The target is DNA-3-methyladenine glycosylase II from Idiomarina.

Target sequence: MKTTPAIVRQHLIDTQPGIDLLLLQLPERGLLAASETPVIEALPRIIIRQMLSLKASATIIERAEQKAKALGVGRIAYIPAEELTGCGVSRSKAAAINSVAHCHQTQPERIDAWSQMNSADLIKDVTQLKGIGPWTASILAMFHFAHEDLFPIQDSSLRKAMSLLKDQDILIIPERAQPYRSYLACYLWDMLDQARL

Starting minibinder sequence: MPERLYRELDEIGKLPTIEAKARALAEVLMENDDGPPDDEDAAEEYLIAYARFLAEDLEAHPGMSPRQIYLNQVRRR

A model of the two together, with the target as the first chain:
């Protein structure tokens, strides 16, 4: 049987007792799809999004895009760190973005190999880059490479959602959501975004 | 109704400077926004950068209260 959004959502209902009413109130999520965007374009944007609202991150990314154009460097990744902070990017995020650029320039075959790695190997390799941690690596795996079975337990929003659900006597057990743990994470994020918790 | 949250946002609006408003607003937003910092030691740097962004947003929109700015940030639809 072919995997469909309905099959995934029903699997989450079957494996997470008590979640059905909350989950069914949300729009059904489509399946994850791998991005055609180069990693050197995607990864700096993921780094910028950390701890920011969608609106704030979009604005800062747009500023960085205009800065890259004005400087003639062509990519956010190649903007000098000092200029990135002028766009609203924190110093540690700017340093992380510069480490991605360095890796792209000196080890392009390492980055090329990421598309063939499973989640564990990908996260291990990506987090070796200075300033890149488990959240950024997980977002890259899930949303850029469409890894469907990854639950980034370190995410503060997911931990908040799980705590709020536990207060309602709904215990989320991510391991039971295999092989669709990424979708469990996405629906929990949706619950917070739509003030369902 | 998040009445306690709205009272907190209204109290932020009474702070004496845009910088104080922006920092307090950033703290509220970061509690409710996506993801942990990849580097927990950098959480203050994230807060400072976000507060600077929000201060610019407050200056650019002098007719908007911190409550209105907050609602625009967290409501996408």
């Amino acid at each position: 049987m072919k995997t469909t959004p309905a099959i995934v959502r029903q699997h989450l209902i079957d494996t997470q007792p008590g979640i059905d009413l909350l989950l069914l109130q949300l729009p059904e999520r489509g399946l994850l799809a791998a991005s055609e965007t180069p990693v050197i374009e995607a990864l700096p944007r993921i780094i910028i999004r950390q701890m920011l609202s969608l609106k704030a991150s979009a604005t800062i990314i747009e500023r960085a895009e205009q800065k890259a154009k004005a400087l003639g460097v062509g990519r956010i990744a190649y903007i000098p760190a000092e200029e990135l902070t002028g766009c609203g990017v924190s110093r540690s995020k700017a340093a992380a973005i510069n480490s991605v650029a360095h890796c792209h320039q000196t080890q392009p075959e390492r980055i090329d190999a990421w598309s063939q790695m499973n989640s564990a190997d990908l996260i291990k390799d990506v987090t070796q880059l200075k300033g890149i941690g488990p959240w950024t690596a997980s977002i890259l795996a899930m949303f850029h490479f469409a890894h469907e079975d990854l639950f980034p337990i370190q995410d503060s929003s997911l931990r908040k959602a799980m705590s709020l659900l536990k207060d309602q006597d709904i215990l989320i057990i991510p391991e039971r959501a295999q092989p669709y743990r990424s979708y469990l994470a996405c629906y929990l994020w949706d619950m917070l975004d739509q003030a369902r918790l | 109704m998040p009445e306690r949250l709205y009272r907190e946002l209204d109290e932020i609006g009474k702070l004496p400077t845009i910088e104080a408003k922006a920092r307090a607003l950033a703290e509220v937003l970061m509690e409710n926004d996506d993801g942990p910092p990849d580097d927990e030691d950098a959480a203050e740097e994230y807060l400072i950068a976000y507060a600077r962004f929000l201060a610019e947003d407050l200056e650019a929109h002098p007719g908007m209260s911190p409550r209105q700015i907050y609602l625009n940030q967290v409501r996408r639809r």

Every structure and binding outcome here was computed, and nothing was measured.

The first trial paired two edits in the binder's loop, N32→S and D38→T. N32 hydrogen-bonded to the target's K160, and D38 to the target's backbone at G133, W135 and T136. Predicted affinity following these edits turned out lower, and the start remained the running best. No reliable pose emerged. Threonine may have been a poor substitute for a carboxylate accepting backbone hydrogen bonds, though either edit could have been responsible.

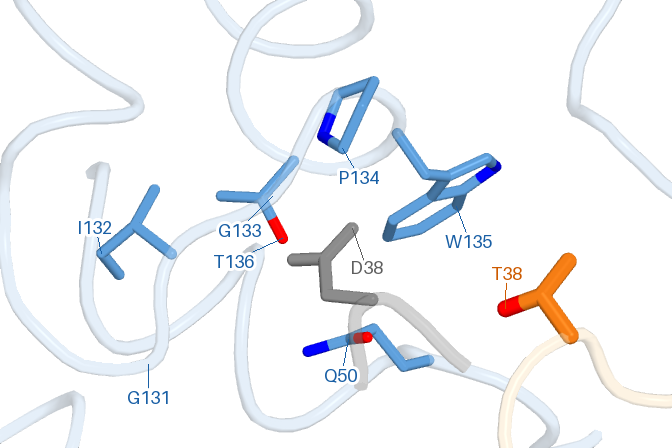
D38→T on the earlier pose near target Q50 and G131 to T136, with the old side chain gray, the new one orange and target residues blue. Only one of the repeated predictions is pictured each time, with dashes for its possible hydrogen bonds; only those that persist from model to model count as bonds in the text.

Next came G35→D, at a loop glycine whose backbone bonded to the target's D155 and S156. The modelled interface was likely worse than that of the running best. The binder's placement became uncertain, perhaps because the loop needed glycine's small size and flexibility.

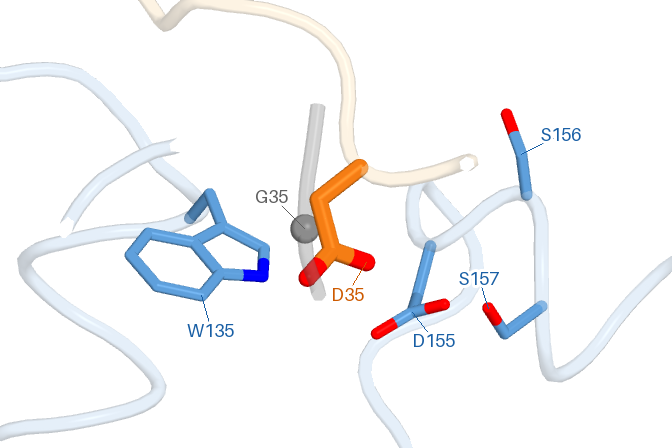
G35→D beside target W135, D155, S156 and S157.

D33→Y replaced a loop residue that lay against the target's M51, L52 and S53. In silico, the variant's affinity was about on par with the running best, and it was not kept. Y33 retained only a backbone bond to target S157, but new contacts from the binder's D34 may have compensated.

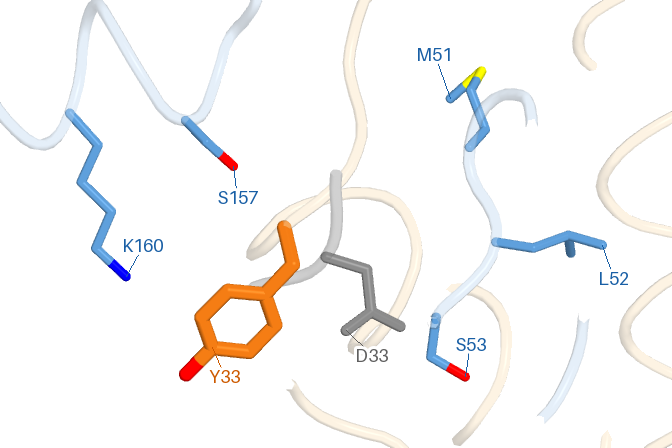
D33→Y among target M51, L52, S53 and S157.

D34→E and E45→R came together. D34 shared a backbone bond with target M51, while E45, in helix 3, formed a salt bridge with target R91 and bonded to S92. Grafting both onto the running best greatly loosened its predicted grip. There was no dependable pose to inspect, but placing one arginine near another could have caused repulsion.

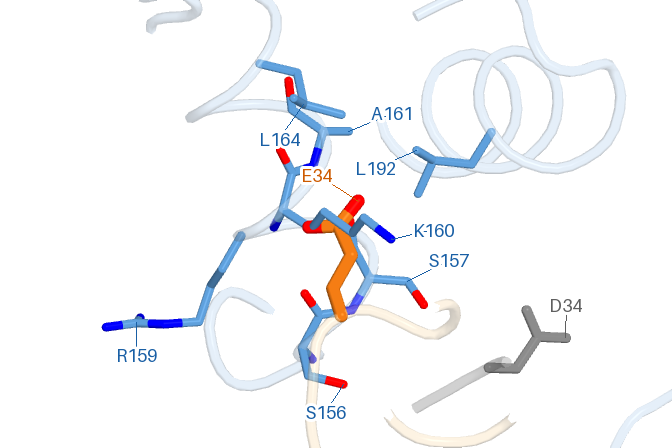
D34→E on the earlier pose, with target S156, S157, R159 and K160.

D33→A and D34→S changed the neighboring loop aspartates that both touched target M51. The computed call was that binding was sharply up, making this the running best. A33 still rested against M51, and S34 kept the backbone bond while adding a hydrogen bond to target D155. Shedding two negative charges near that acidic residue plausibly helped, though neither edit was tested alone. Elsewhere, the binder's E45 lost its salt bridge.

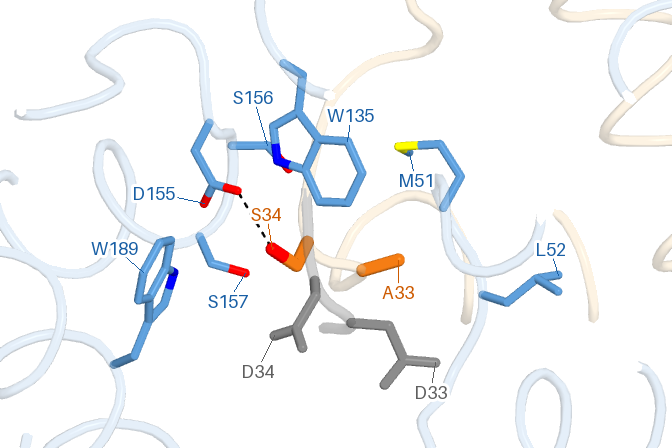
D33→A and D34→S near target M51, W135, D155 and S156.

A33→W was then combined with Q73→H. A33 touched target M51 and S156, and Q73, in helix 4, hydrogen-bonded to target S53. Expected affinity following the pair turned out far lower. H73 still bonded to S53, but W33 now leaned on target L192, and the binder's S34 lost its bonds to M51 and D155. The bulky ring may have displaced the loop, although histidine could have shared the blame.

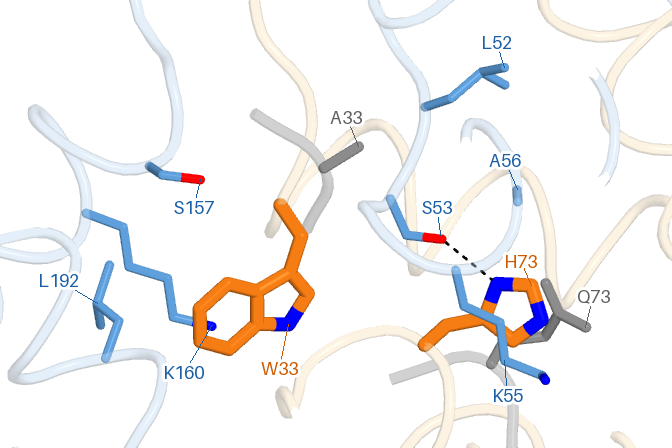
A33→W and Q73→H with target S53, K55, A56 and L192.

F53→L altered a helix 3 ring that covered the target's A56, T59, I60 and R63. The predicted interface was likely about equal to that of the running best, so F53 stayed. Leucine reached only A56 and I60, suggesting that these nonpolar residues were the part of the patch worth covering.

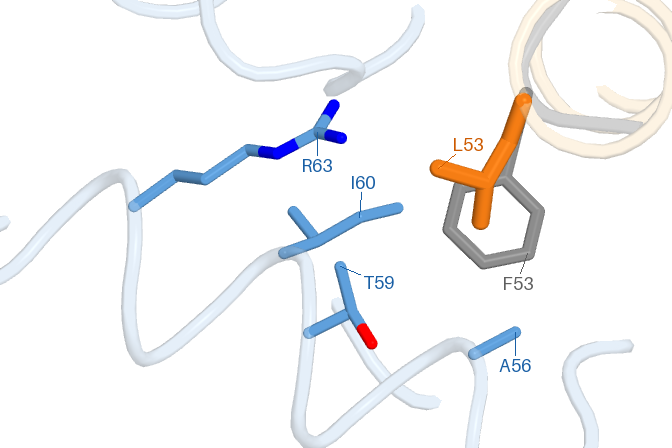
F53→L facing target A56, T59, I60 and R63.

E45→D shortened a side chain that hydrogen-bonded to target S92. In silico, affinity improved over the running best, and the edit was carried forward. D45 bonded to the target's S90 and S92 side chains and to the backbone of R91 and S92. With the charge unchanged, the likely reason was geometry: the shorter arm seated its carboxylate at the start of a target helix, where backbone NH groups lack their usual partners.

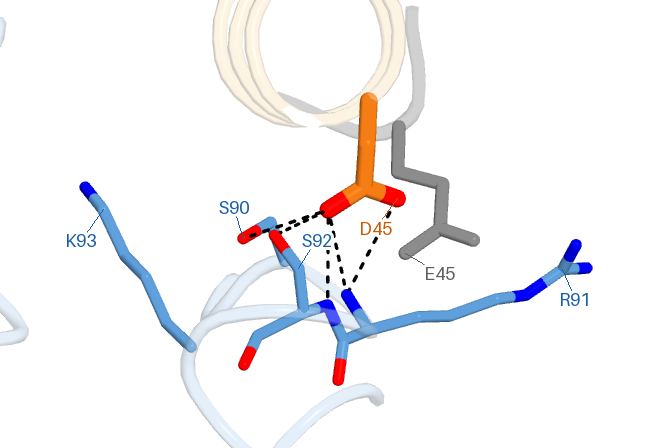
E45→D beside target S90, R91, S92 and K93.

Y46→W enlarged a helix 3 residue that nestled against target Q50, M51 and K93 and hydrogen-bonded to Q50. Grafting it onto the running best left the modelled grip essentially unchanged, and Y46 was retained. Tryptophan covered the same residues and bonded to target S92 instead. Small gains and losses elsewhere may have cancelled out.

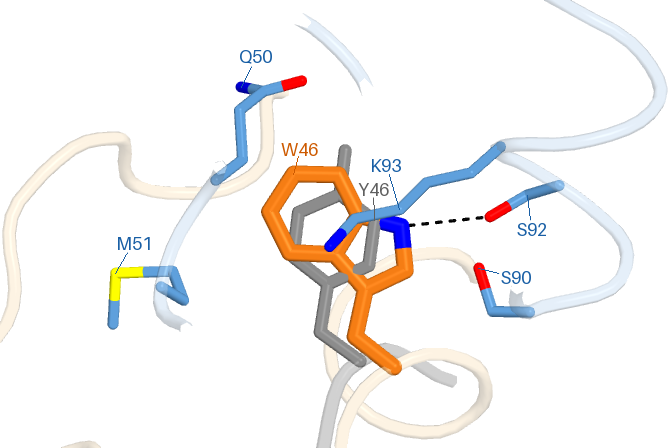
Y46→W among target Q50, M51, S92 and K93.

Y50→K and E56→D both fell in helix 3. Y50 lay over target L52 and A56 and bonded to S53, while E56 formed a salt bridge with target R63. The prediction here was that binding was steeply down. No convincing complex formed. Lysine probably could not replace the ring's flat packing surface, and aspartate may have been too short to reach R63.

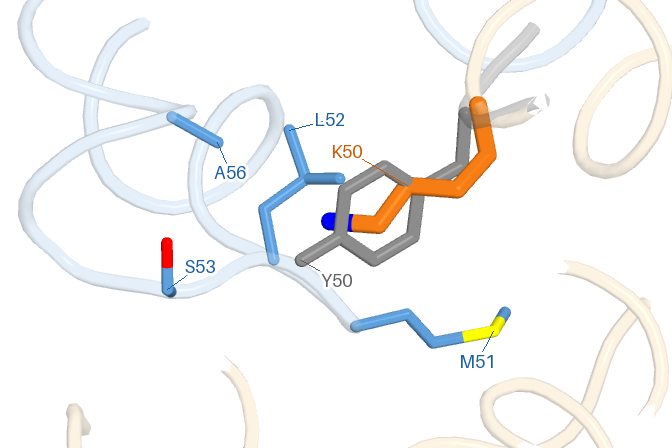
Y50→K near target M51, L52, S53 and A56.

G35→I was paired with A42→R. G35's backbone bonded to target D155, and A42, in helix 3, only grazed target S92. Computed affinity following these edits turned out lower. I35 met target W135 and R42 reached target S92 and G131, yet the binder's S34 lost its backbone bond to M51. As with aspartate, a side chain at position 35 may have distorted the loop.

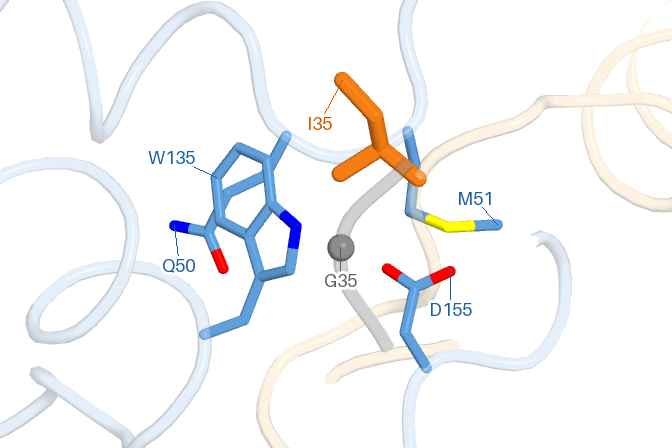
G35→I with target Q50, M51, W135 and D155.

M30→Q and A49→K put polar residues where helix 2 touched target M51 and helix 3 touched target S90, respectively. The modelled interface was likely far worse than that of the running best. Without a trustworthy pose, lost nonpolar contact at M51 and crowding at S90 both remained possible explanations.

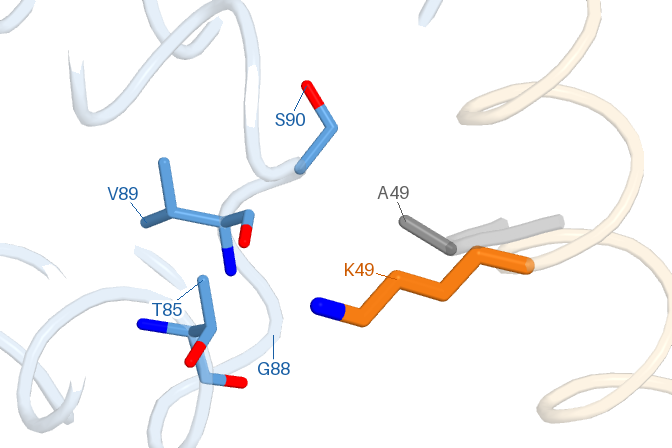
A49→K on the earlier pose, near target T85, G88, V89 and S90.

Y46→F removed the hydroxyl from the ring that bonded to target Q50, while D57→E lengthened a helix 3 residue with no consistent target contact. In silico, the variant's affinity improved, and it became the running best. F46 kept the packing against target Q50, M51 and K93, and E57 just brushed target K55. The backbones of the binder's G35 and P36 now bonded to Q50. Removing the hydroxyl may have freed Q50 for the loop, though the two edits were not separated.

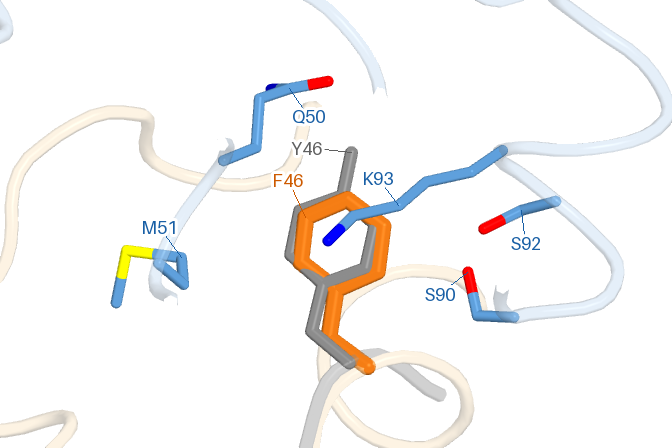
Y46→F among target Q50, M51, S90 and K93.

F46→L and E56→Y replaced that ring and the salt bridge partner of target R63. Grafting them onto the running best loosened its predicted grip. L46 touched only target M51, Y56 found no lasting partner, and the binder's D45 lost bonds to target S90 and R91. Thinner packing, the missing charge pair or both could have accounted for the drop.

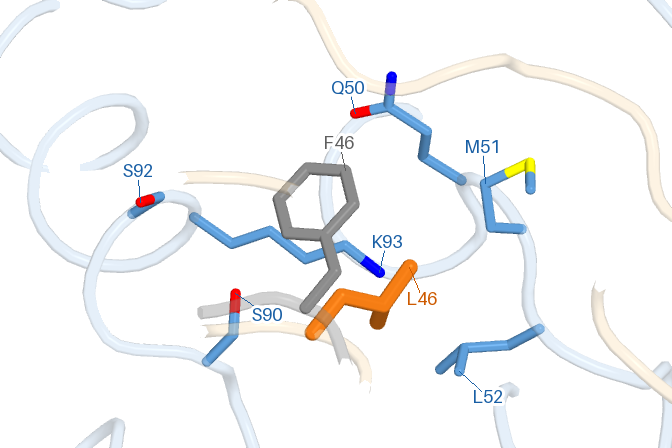
F46→L with target Q50, M51, L52 and K93.

E31→H came with G35→N. E31, in helix 2, scarcely reached target S156, while G35's backbone bonded to target Q50. The call for this pair was that predicted binding was far down. The binder could not be placed with confidence. Every variant replacing G35 had fared worse, which made that edit the likelier cause.

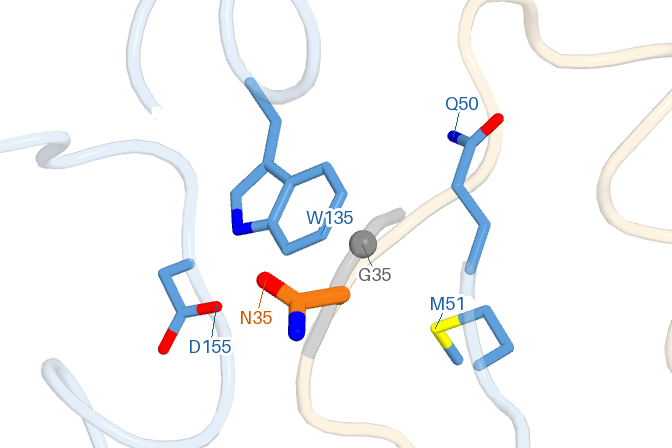
G35→N on the earlier pose, beside target Q50, M51, W135 and D155.

A42→M and R75→E changed residues in faint contact with target S92 and L54, respectively. Modelled affinity following the edits turned out about the same, and neither was kept. M42 settled against S92, while E75, in the binder's tail, made no stable contact. Both positions seemed peripheral.

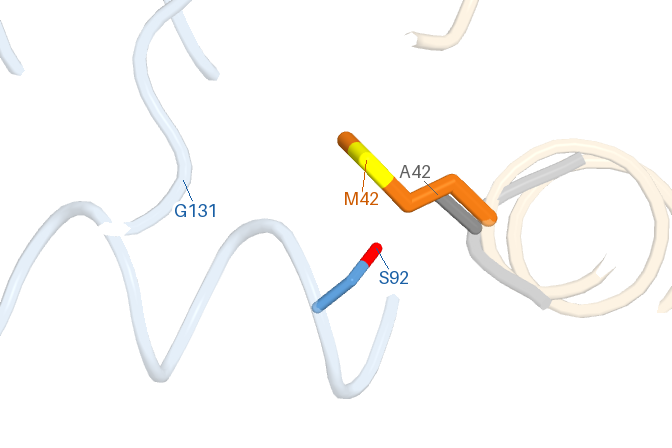
A42→M near target S92 and G131.

Q73→F replaced an amide that hydrogen-bonded to target S53 and the backbone of A56. The computed interface was likely much worse than that of the running best. F73 kept a backbone bond to S53 and lay against target K55 and A56, but the side-chain bonds vanished, as did the bond from the binder's Y50 to the S53 backbone. Added packing apparently could not replace that polar network.

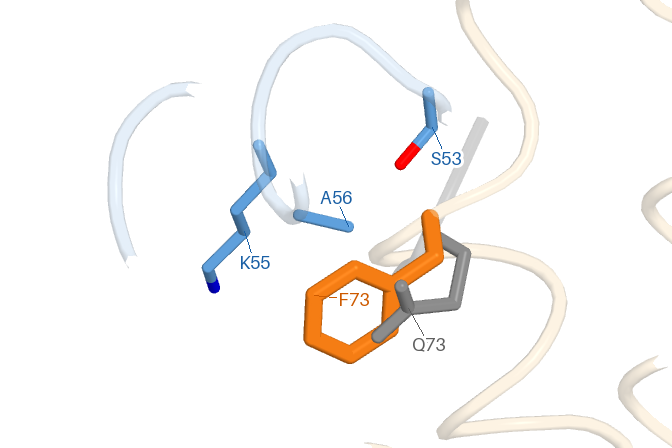
Q73→F beside target S53, K55 and A56.

The best design overall carried D33→A, D34→S, E45→D, Y46→F and D57→E. It had a confidently modelled interface and was predicted to bind far better than the start.

Final sequence: MPERLYRELDEIGKLPTIEAKARALAEVLMENASGPPDDEDAAEDFLIAYARFLAEELEAHPGMSPRQIYLNQVRRR

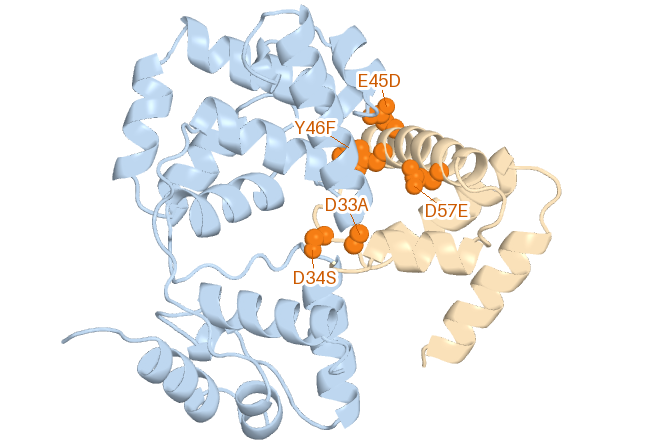
The final complex, with the target pale blue, the binder pale orange and side chains that differ from the start as orange spheres.

Against this target, the predictions favored a compact binder loop along the target's Q50, M51 and D155, with alanine at 33, serine at 34 and glycine at 35. In helix 3, they favored a short acid at 45 for the target's S90 to S92, and an aromatic ring at 46 against its Q50, M51 and K93. Position 53 accepted either phenylalanine or leucine over target A56 and I60. The binder's Y50 and Q73 supplied hydrogen bonds around target S53, while its E56 and R76 paired with target R63 and D193, although R76 was never varied.

The clearest things to avoid were replacing the glycine at 35 and putting a nonpolar ring at 73. Paired edits also cautioned, less directly, against positive charges at 45, 49 or 50, and against giving up the binder's M30 or E56. Extra bulk brought no predicted gain, whereas the improved designs placed smaller side chains where they could fit the target's hydrogen-bonding groups.